User: The target is a phage tail assembly protein from an unclassified Crossiella: MTSFTLADLHAEMERQFGDFTYTTEAGPVRLRAVLRLPEADRSKVEQLLSSLDGSTTRTTNDTMAVMRHVLCLCADQPDRLFTELDAQPEAAALVLVLFQRWAEHTQPGEASRSAS
The starting antibody Fv is: VH: EVQLQQSGPELVQPGASVKISCKTSGYTSLLNFYHWVKQSHGKSLEWIGGIMLLLGVPSYKQSFKDKATLTVDKSSSTAYMELNSLTSEDSAVYYCATNRLLYWGQGTLVTVSA VL: DILLTQSPAILSVSPGERVSFSCRASQSVNNDLHWFQQRINGSPRLLIEYATRLISGIPSRFSGSGSGTDFTLTINSVESEDIADYYCQQGYLLPKTFGSGTKLEIK

The two are predicted to dock like this:
Amino acid sequence: MTSFTLADLHAEMERQFGDFTYTTEAGPVRLRAVLRLPEADRSKVEQLLSSLDGSTTRTTNDTMAVMRHVLCLCADQPDRLFTELDAQPEAAALVLVLFQRWAEHTQPGEASRSAS
Amino acid sequence: EVQLQQSGPELVQPGASVKISCKTSGYTSLLNFYHWVKQSHGKSLEWIGGIMLLLGVPSYKQSFKDKATLTVDKSSSTAYMELNSLTSEDSAVYYCATNRLLYWGQGTLVTVSA
Amino acid sequence: DILLTQSPAILSVSPGERVSFSCRASQSVNNDLHWFQQRINGSPRLLIEYATRLISGIPSRFSGSGSGTDFTLTINSVESEDIADYYCQQGYLLPKTFGSGTKLEIK
Repeated sequence: MTSFTLADLHAEMERQFGDFTYTTEAGPVRLRAVLRLPEADRSKVEQLLSSLDGSTTRTTNDTMAVMRHVLCLCADQPDRLFTELDAQPEAAALVLVLFQRWAEHTQPGEASRSAS
Repeated sequence: EVQLQQSGPELVQPGASVKISCKTSGYTSLLNFYHWVKQSHGKSLEWIGGIMLLLGVPSYKQSFKDKATLTVDKSSSTAYMELNSLTSEDSAVYYCATNRLLYWGQGTLVTVSA
Repeated sequence: DILLTQSPAILSVSPGERVSFSCRASQSVNNDLHWFQQRINGSPRLLIEYATRLISGIPSRFSGSGSGTDFTLTINSVESEDIADYYCQQGYLLPKTFGSGTKLEIK
């Protein structure tokens, strides 16, 4: 007889909304899927992304600031992450690459049900 | 459910170009990543490239860099792949797929007539 | 480019049998190895991601194992609906690459 517990719910969540792990010299950083964030953080991510929506002309600094902020909200260890990345002269390019890999691996391509 | 609707089959002559569309039928996040995959008849799958809706910056397998052009239209949540200078070797089914290759379109058959 | 070698090209088994699919990478892909099913006239369907993670909605008779260079997809009791081609795919390094596939036939 199958029972469904909180642990079972967590296991199913892990299967559907797996995290992305980036390993720094100081240890791993888990970058969470947006749906796994607390509601306030998820709402902030949506707000940040919508600030870029519909515009084809934004400064590189505006886009970079949004990507960094989103990664900061998704990371379980944001200080560890940015300590390593910002030590690199190529930090902007690395943030771009990391953001794309994170989105590719953690977001289902909007496996969302209807947008209701 | 997310569904990816691709444009219909193409029958074209050598040297022509085609543009294939891939449209998300449900709500679409700017974090959506669209991958394109080629499958020649009776053969394995070959990744062509990918592009993120938000950033619009494509990446390509080197062999497709001069063959394919990936673009996105944020306002319609549609990804596009243009194939140029078609030859018989380009005859295949072309798929679009989302992040992690979790959801796939139905495929678009491109036939380059001799 | 990372080459994925699948063997054998064809597996022919009876219903209810356990079957295993082999995928060998030309270099380590850590756990970034995924398995797909493709039925005739169908689009590929993701079964297992990251070597062992069963995708929601995929029957529990499917499982994956391995890491590094040697990976296995297993169906512990084959059913007639499992007739398909099976592909492995790595996403560790770009370009993403797929194996040549193994066809599953059921007698």
How does it sit?

Expert: The heavy chain lies against target helices around L49 and F99 to E104, and the loop that follows. The light chain meets R101, E104 and H105. Residues without a chain label are the target's, and numbering is sequential along each chain. All structures here are modelled, and all outcomes are computed from them rather than measured.

User: What does heavy-chain L31A + light-chain S56L do?

Expert: The leucine nestles among L49, F99, W102, A103 and Q107, and the serine hydrogen-bonds to E12. This mutant is a poorer predicted binder. It has no reliable placement, so the reason is uncertain, but alanine may leave a hydrophobic patch underfilled.

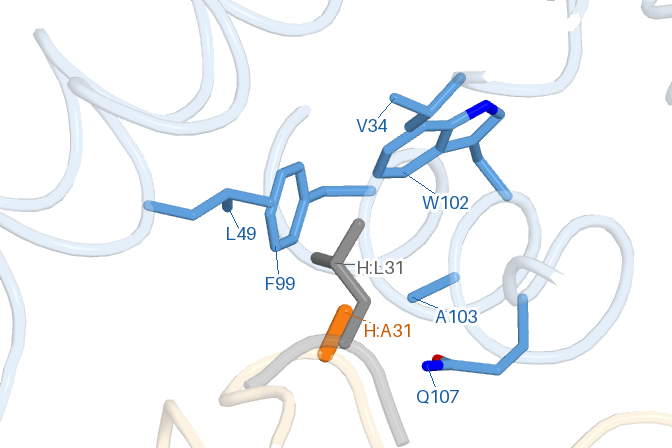
Heavy-chain L31A near L49, F99 and W102, with the old side chain gray, the new orange and target residues blue. The close-ups each come from a single predicted structure, whose polar contacts are dashed; a bond that most other predictions lack is treated as absent in the text.

User: And heavy-chain N99R + light-chain D32E?

Expert: The asparagine hydrogen-bonds to the backbone of A103 and Q107, while the aspartate grazes R101 and H105. The pair gives a better predicted binder and becomes the parent sequence. The Fv shifts, arginine bonds to the P108 backbone, and glutamate forms a salt bridge with R101. Longer reach may help at either site.

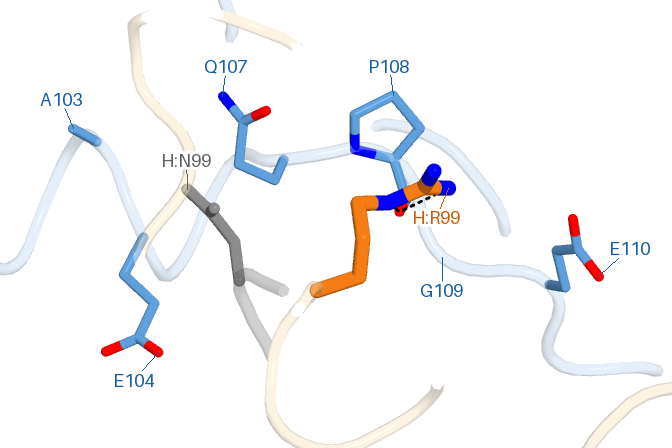
Heavy-chain N99R beside A103, Q107 and P108.

User: What about heavy-chain N32D + heavy-chain M52F + light-chain L93T?

Expert: Methionine rests on F99, asparagine brushes Q107, and leucine skims R101. This is a better predicted binder, so all three substitutions carry forward. Phenylalanine spans F99, Q100 and A103, while the other two gain no contacts. The ring's broader coverage is a plausible cause, though it is not isolated.

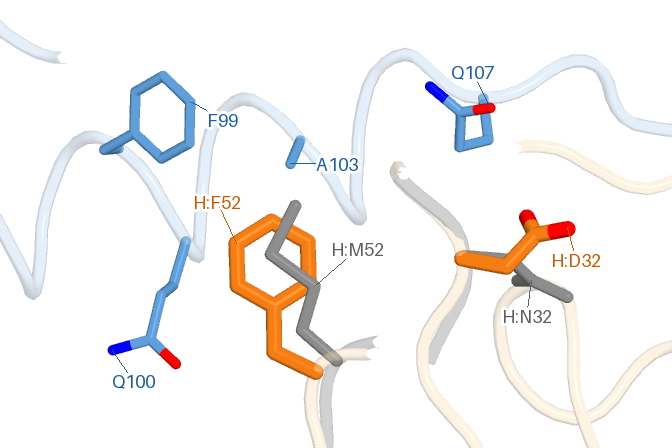
Heavy-chain M52F + heavy-chain N32D with F99, Q100, A103 and Q107.

User: How does heavy-chain L30I + light-chain G91L fare?

Expert: The leucine touches D53, and the glycine hardly reaches R101. The mutant is a far poorer predicted binder. Isoleucine keeps D53 and the new leucine's backbone bonds to R101, but light-chain K96 now lies near R101, and heavy-chain L31 loses W102 and Q107. Charge repulsion and disturbed packing may outweigh the added bond.

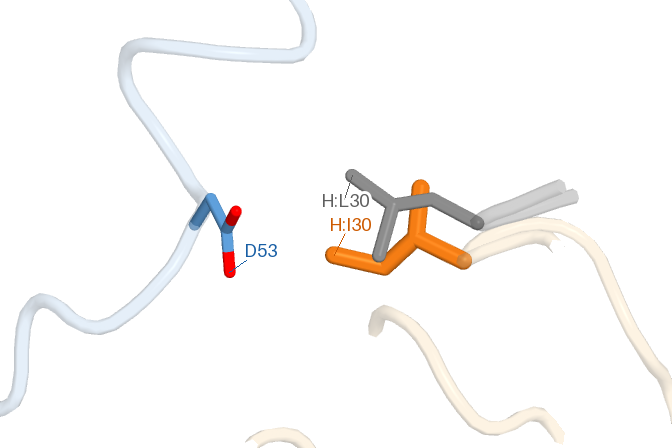
Heavy-chain L30I next to D53.

User: And heavy-chain L30S + heavy-chain F52M + light-chain E32D?

Expert: Leucine meets D53, phenylalanine covers F99, Q100 and A103, and glutamate engages R101 and H105. Replacing them makes a poorer predicted binder. Serine only grazes D53, methionine retains just F99, and the salt bridge disappears. Any of these losses could contribute.

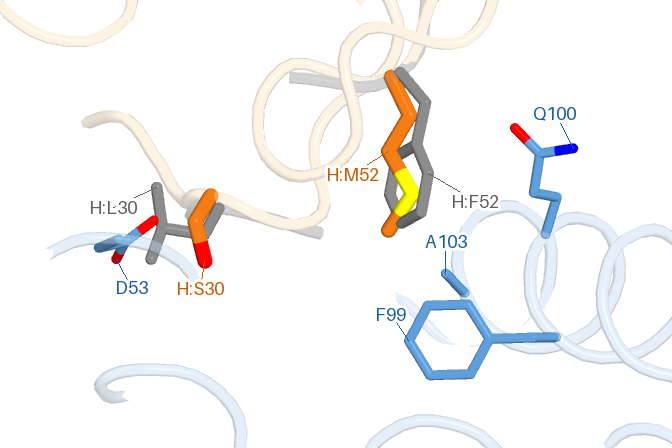
Heavy-chain F52M + heavy-chain L30S with D53, F99, Q100 and A103.

User: What happens with light-chain E32D + light-chain Y50F + light-chain I55V?

Expert: Glutamate pairs with R101, both it and tyrosine hydrogen-bond to H105, and isoleucine brushes E110. The result is a much poorer predicted binder. The salt bridge, ring packing and slight E110 contact survive, but both bonds to H105 vanish, suggesting that this histidine needs polar partners.

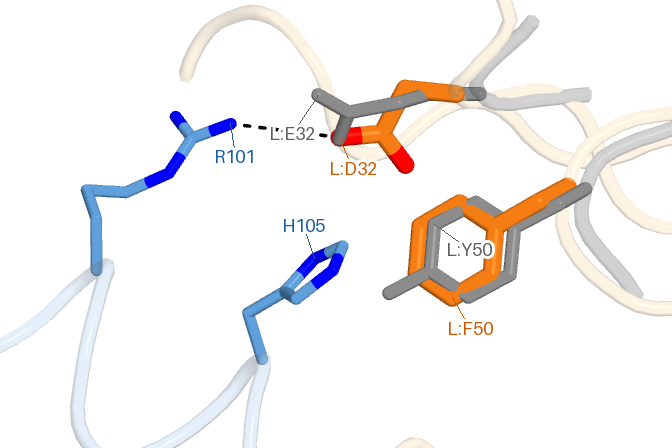
Light-chain E32D + light-chain Y50F beside R101 and H105.

User: What about heavy-chain L54F + heavy-chain R99D?

Expert: Leucine sits against L52 and F99, while arginine lies along Q107 and bonds to the P108 backbone. This mutant is a far poorer predicted binder. Its pose is too uncertain for contacts to explain why; crowding by the ring and the charge reversal are both possibilities.

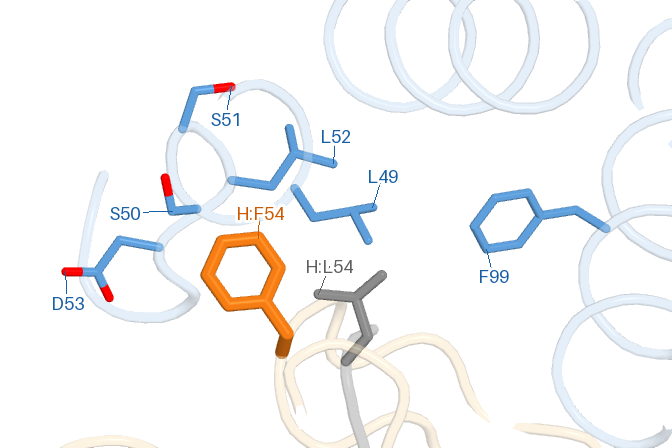
Heavy-chain L54F near L52, D53 and F99.

User: And heavy-chain L102R + light-chain Y50N + light-chain L54T?

Expert: The heavy-chain leucine contacts G109 and E110, tyrosine holds H105, and the light-chain leucine has no consistent partner. Together the substitutions yield a poorer predicted binder. Threonine gains a backbone bond with S112, but asparagine misses H105 and arginine only skims E110. Those losses probably outweigh the gain.

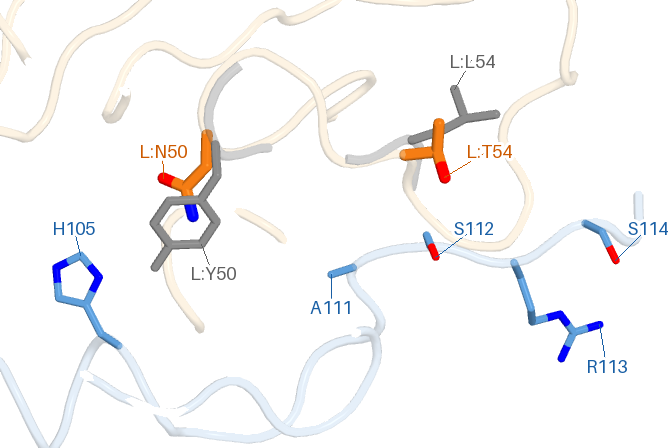
Light-chain L54T + light-chain Y50N with H105 and S112.

User: What does heavy-chain T28G + heavy-chain L30I + light-chain E32N do?

Expert: Threonine makes no lasting contact, leucine touches D53, and glutamate links to R101 and H105. The mutant is a much poorer predicted binder than the parent sequence. Asparagine loses both links, isoleucine merely brushes L49 and D53, and heavy-chain L31 leaves W102. Removing the charge may hurt, and glycine may loosen its loop.

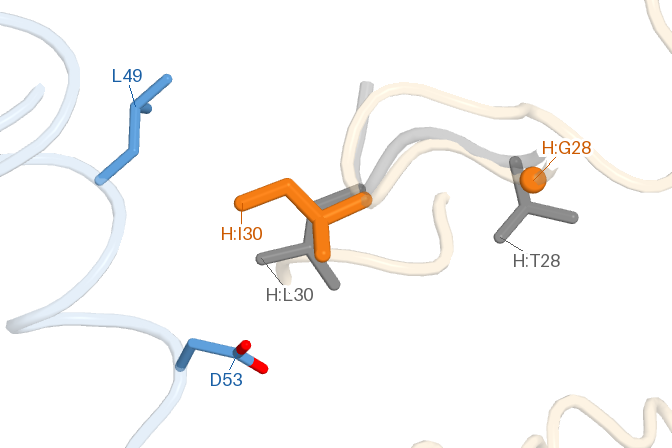
Heavy-chain L30I + heavy-chain T28G near L49 and D53.

User: How about heavy-chain D32Y + heavy-chain R99N + light-chain N30G?

Expert: Aspartate grazes Q107, arginine contacts Q107 and P108, and the light-chain asparagine has no regular partner. This combination is a poorer predicted binder. Tyrosine reaches P108 and the new asparagine bonds to the A103 backbone, but the Fv moves, parting heavy-chain S29 from Q107 and heavy-chain L30 from D53. The rearrangement may cost more than it adds.

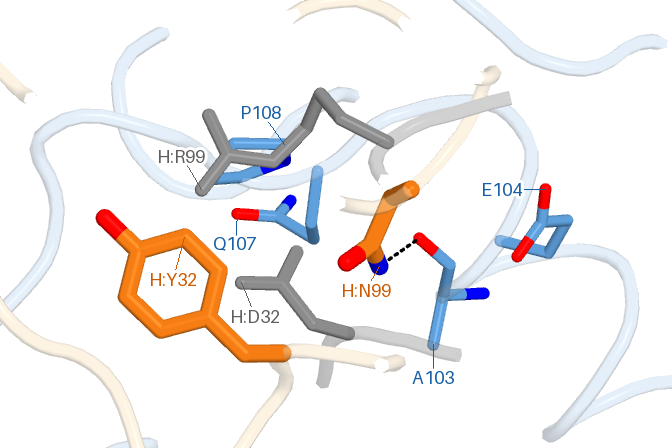
Heavy-chain R99N + heavy-chain D32Y with A103, Q107 and P108.

User: And heavy-chain L30F + heavy-chain F33Y?

Expert: Leucine lies against D53, and phenylalanine against Q100 and E104. A far poorer predicted binder results. In a shifted pose, the new phenylalanine finds L49, but tyrosine scarcely meets Q100 or E104, and nearby binder leucines lose W102 and F99. The added bulk may unseat the heavy chain.

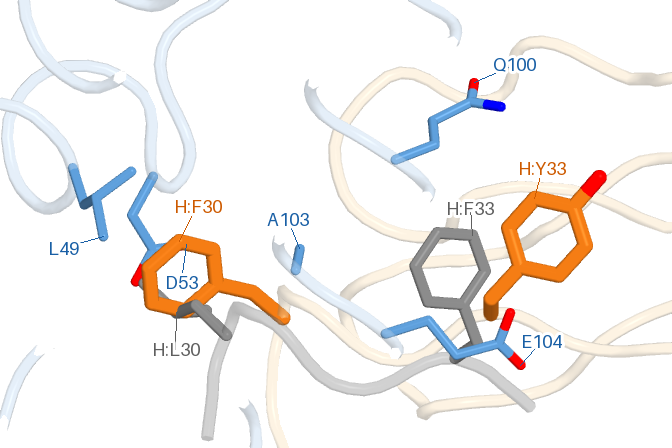
Heavy-chain L30F + heavy-chain F33Y with L49, D53, Q100 and E104.

User: What about heavy-chain F33I + heavy-chain V57I + light-chain I55V?

Expert: The ring covers Q100 and E104, valine brushes Q100, and the light-chain isoleucine skims E110. This one is a poorer predicted binder. Heavy-chain I33 keeps only E104, heavy-chain I57 has no stable contact, and light-chain V55 stays peripheral. Reduced coverage of Q100 is a likely contributor.

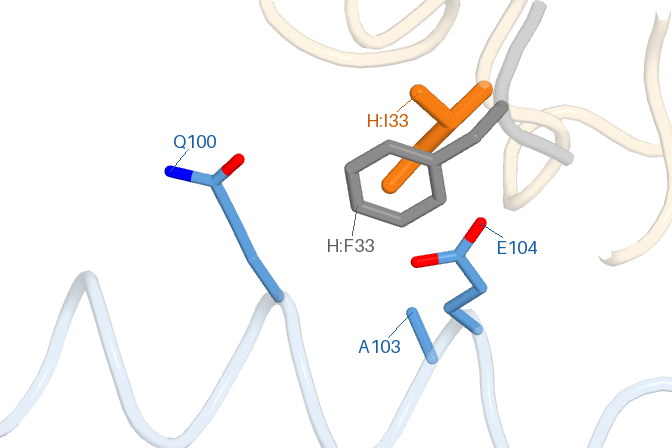
Heavy-chain F33I beside Q100, A103 and E104.

User: How does heavy-chain S29R + heavy-chain L55K + light-chain Y92R fare?

Expert: Serine hydrogen-bonds to Q107, leucine lightly touches L52, T63, M67 and L96, and tyrosine's backbone bonds to R101. The mutant is a much poorer predicted binder, with no dependable pose. Positive charges might be unwelcome near R101 and those mostly hydrophobic residues, but that is conjecture.

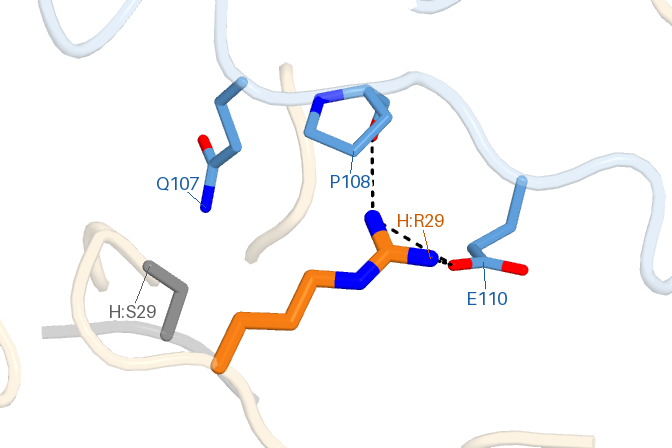
Heavy-chain S29R near Q107, P108 and E110.

User: And heavy-chain L30I + heavy-chain P58A + light-chain N30S?

Expert: Leucine touches D53, while the other two have no consistent contact. This is a better predicted binder and becomes the parent sequence. Isoleucine packs against both L49 and D53, while alanine and serine stay off the target. The extra packing may help, but isoleucine also appears in two far poorer mutants, so its companions evidently matter.

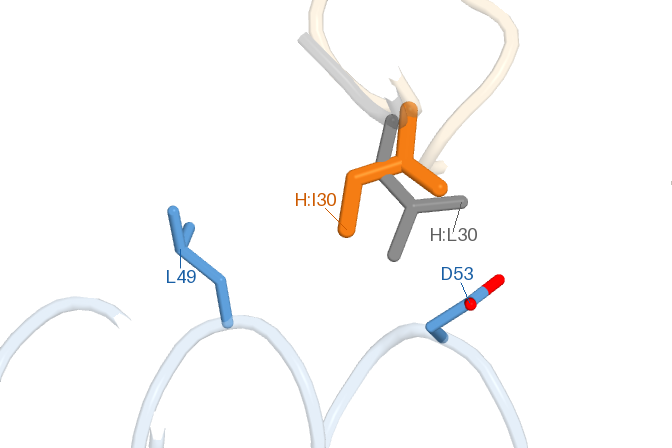
Heavy-chain L30I beside L49 and D53.

User: What happens with heavy-chain I30L + heavy-chain V57D + light-chain L54E?

Expert: Isoleucine contacts L49 and D53, and valine grazes Q100. The light-chain leucine now rests on A115 and shares a backbone bond with S112. Changing them gives a poorer predicted binder. Aspartate hydrogen-bonds to Q100, but the restored leucine only brushes L49, glutamate disengages, and heavy-chain bonds to P108 and E110 disappear. The new bond apparently cannot compensate.

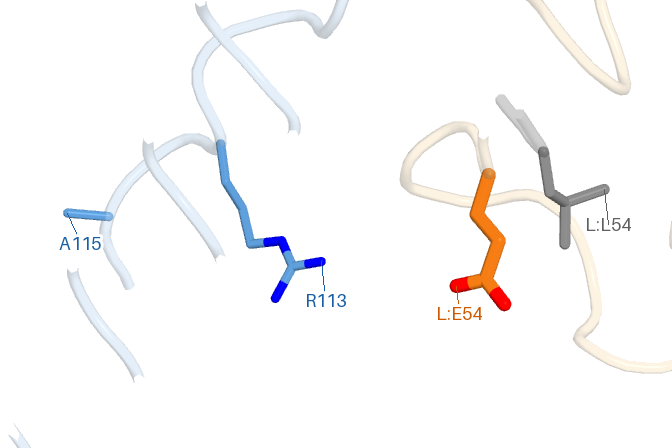
Light-chain L54E near R113 and A115.

User: Which design comes out best overall?

Expert: The current parent sequence, a far better predicted binder than the start, with a confidently modelled interface. It carries heavy-chain L30I + N32D + M52F + P58A + N99R and light-chain N30S + D32E + L93T.

Its sequence is: VH: EVQLQQSGPELVQPGASVKISCKTSGYTSILDFYHWVKQSHGKSLEWIGGIFLLLGVASYKQSFKDKATLTVDKSSSTAYMELNSLTSEDSAVYYCATRRLLYWGQGTLVTVSA VL: DILLTQSPAILSVSPGERVSFSCRASQSVSNELHWFQQRINGSPRLLIEYATRLISGIPSRFSGSGSGTDFTLTINSVESEDIADYYCQQGYTLPKTFGSGTKLEIK

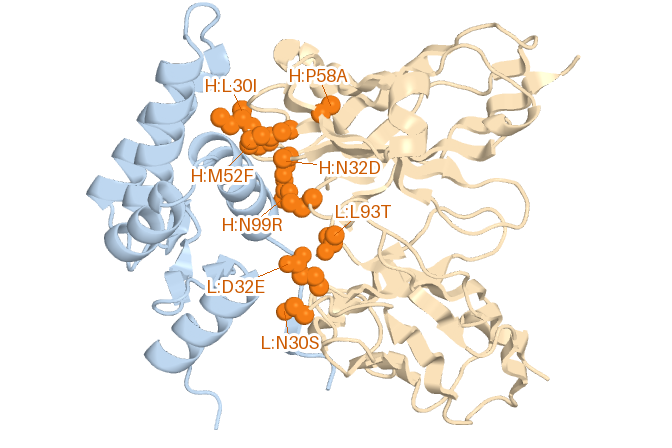
The final complex, with the target pale blue, the binder pale orange and side chains differing from the start as orange spheres.

User: What does this target want from a binder?

Expert: The predictions favor hydrophobic coverage of its helices: aliphatic heavy-chain I30, L31 and L54 around L49, L52 and W102, and phenylalanines at heavy-chain 33 and 52 across F99 to E104.

They also favor polar partners with enough reach: light-chain E32 for R101, light-chain Y50 with its hydroxyl for H105, and heavy-chain R99 for the P108 backbone. Heavy-chain S29, R100, L102 and Y103 hold the stretch from E104 to E110, and the light-chain backbone around L54 pairs with the target's tail.

They disfavor shrinking heavy-chain L31, enlarging heavy-chain 30, 33 or 54 or light-chain 91, removing the bonds to H105, and bringing positive charge near R101. Because every mutant combines substitutions, each preference remains an inference.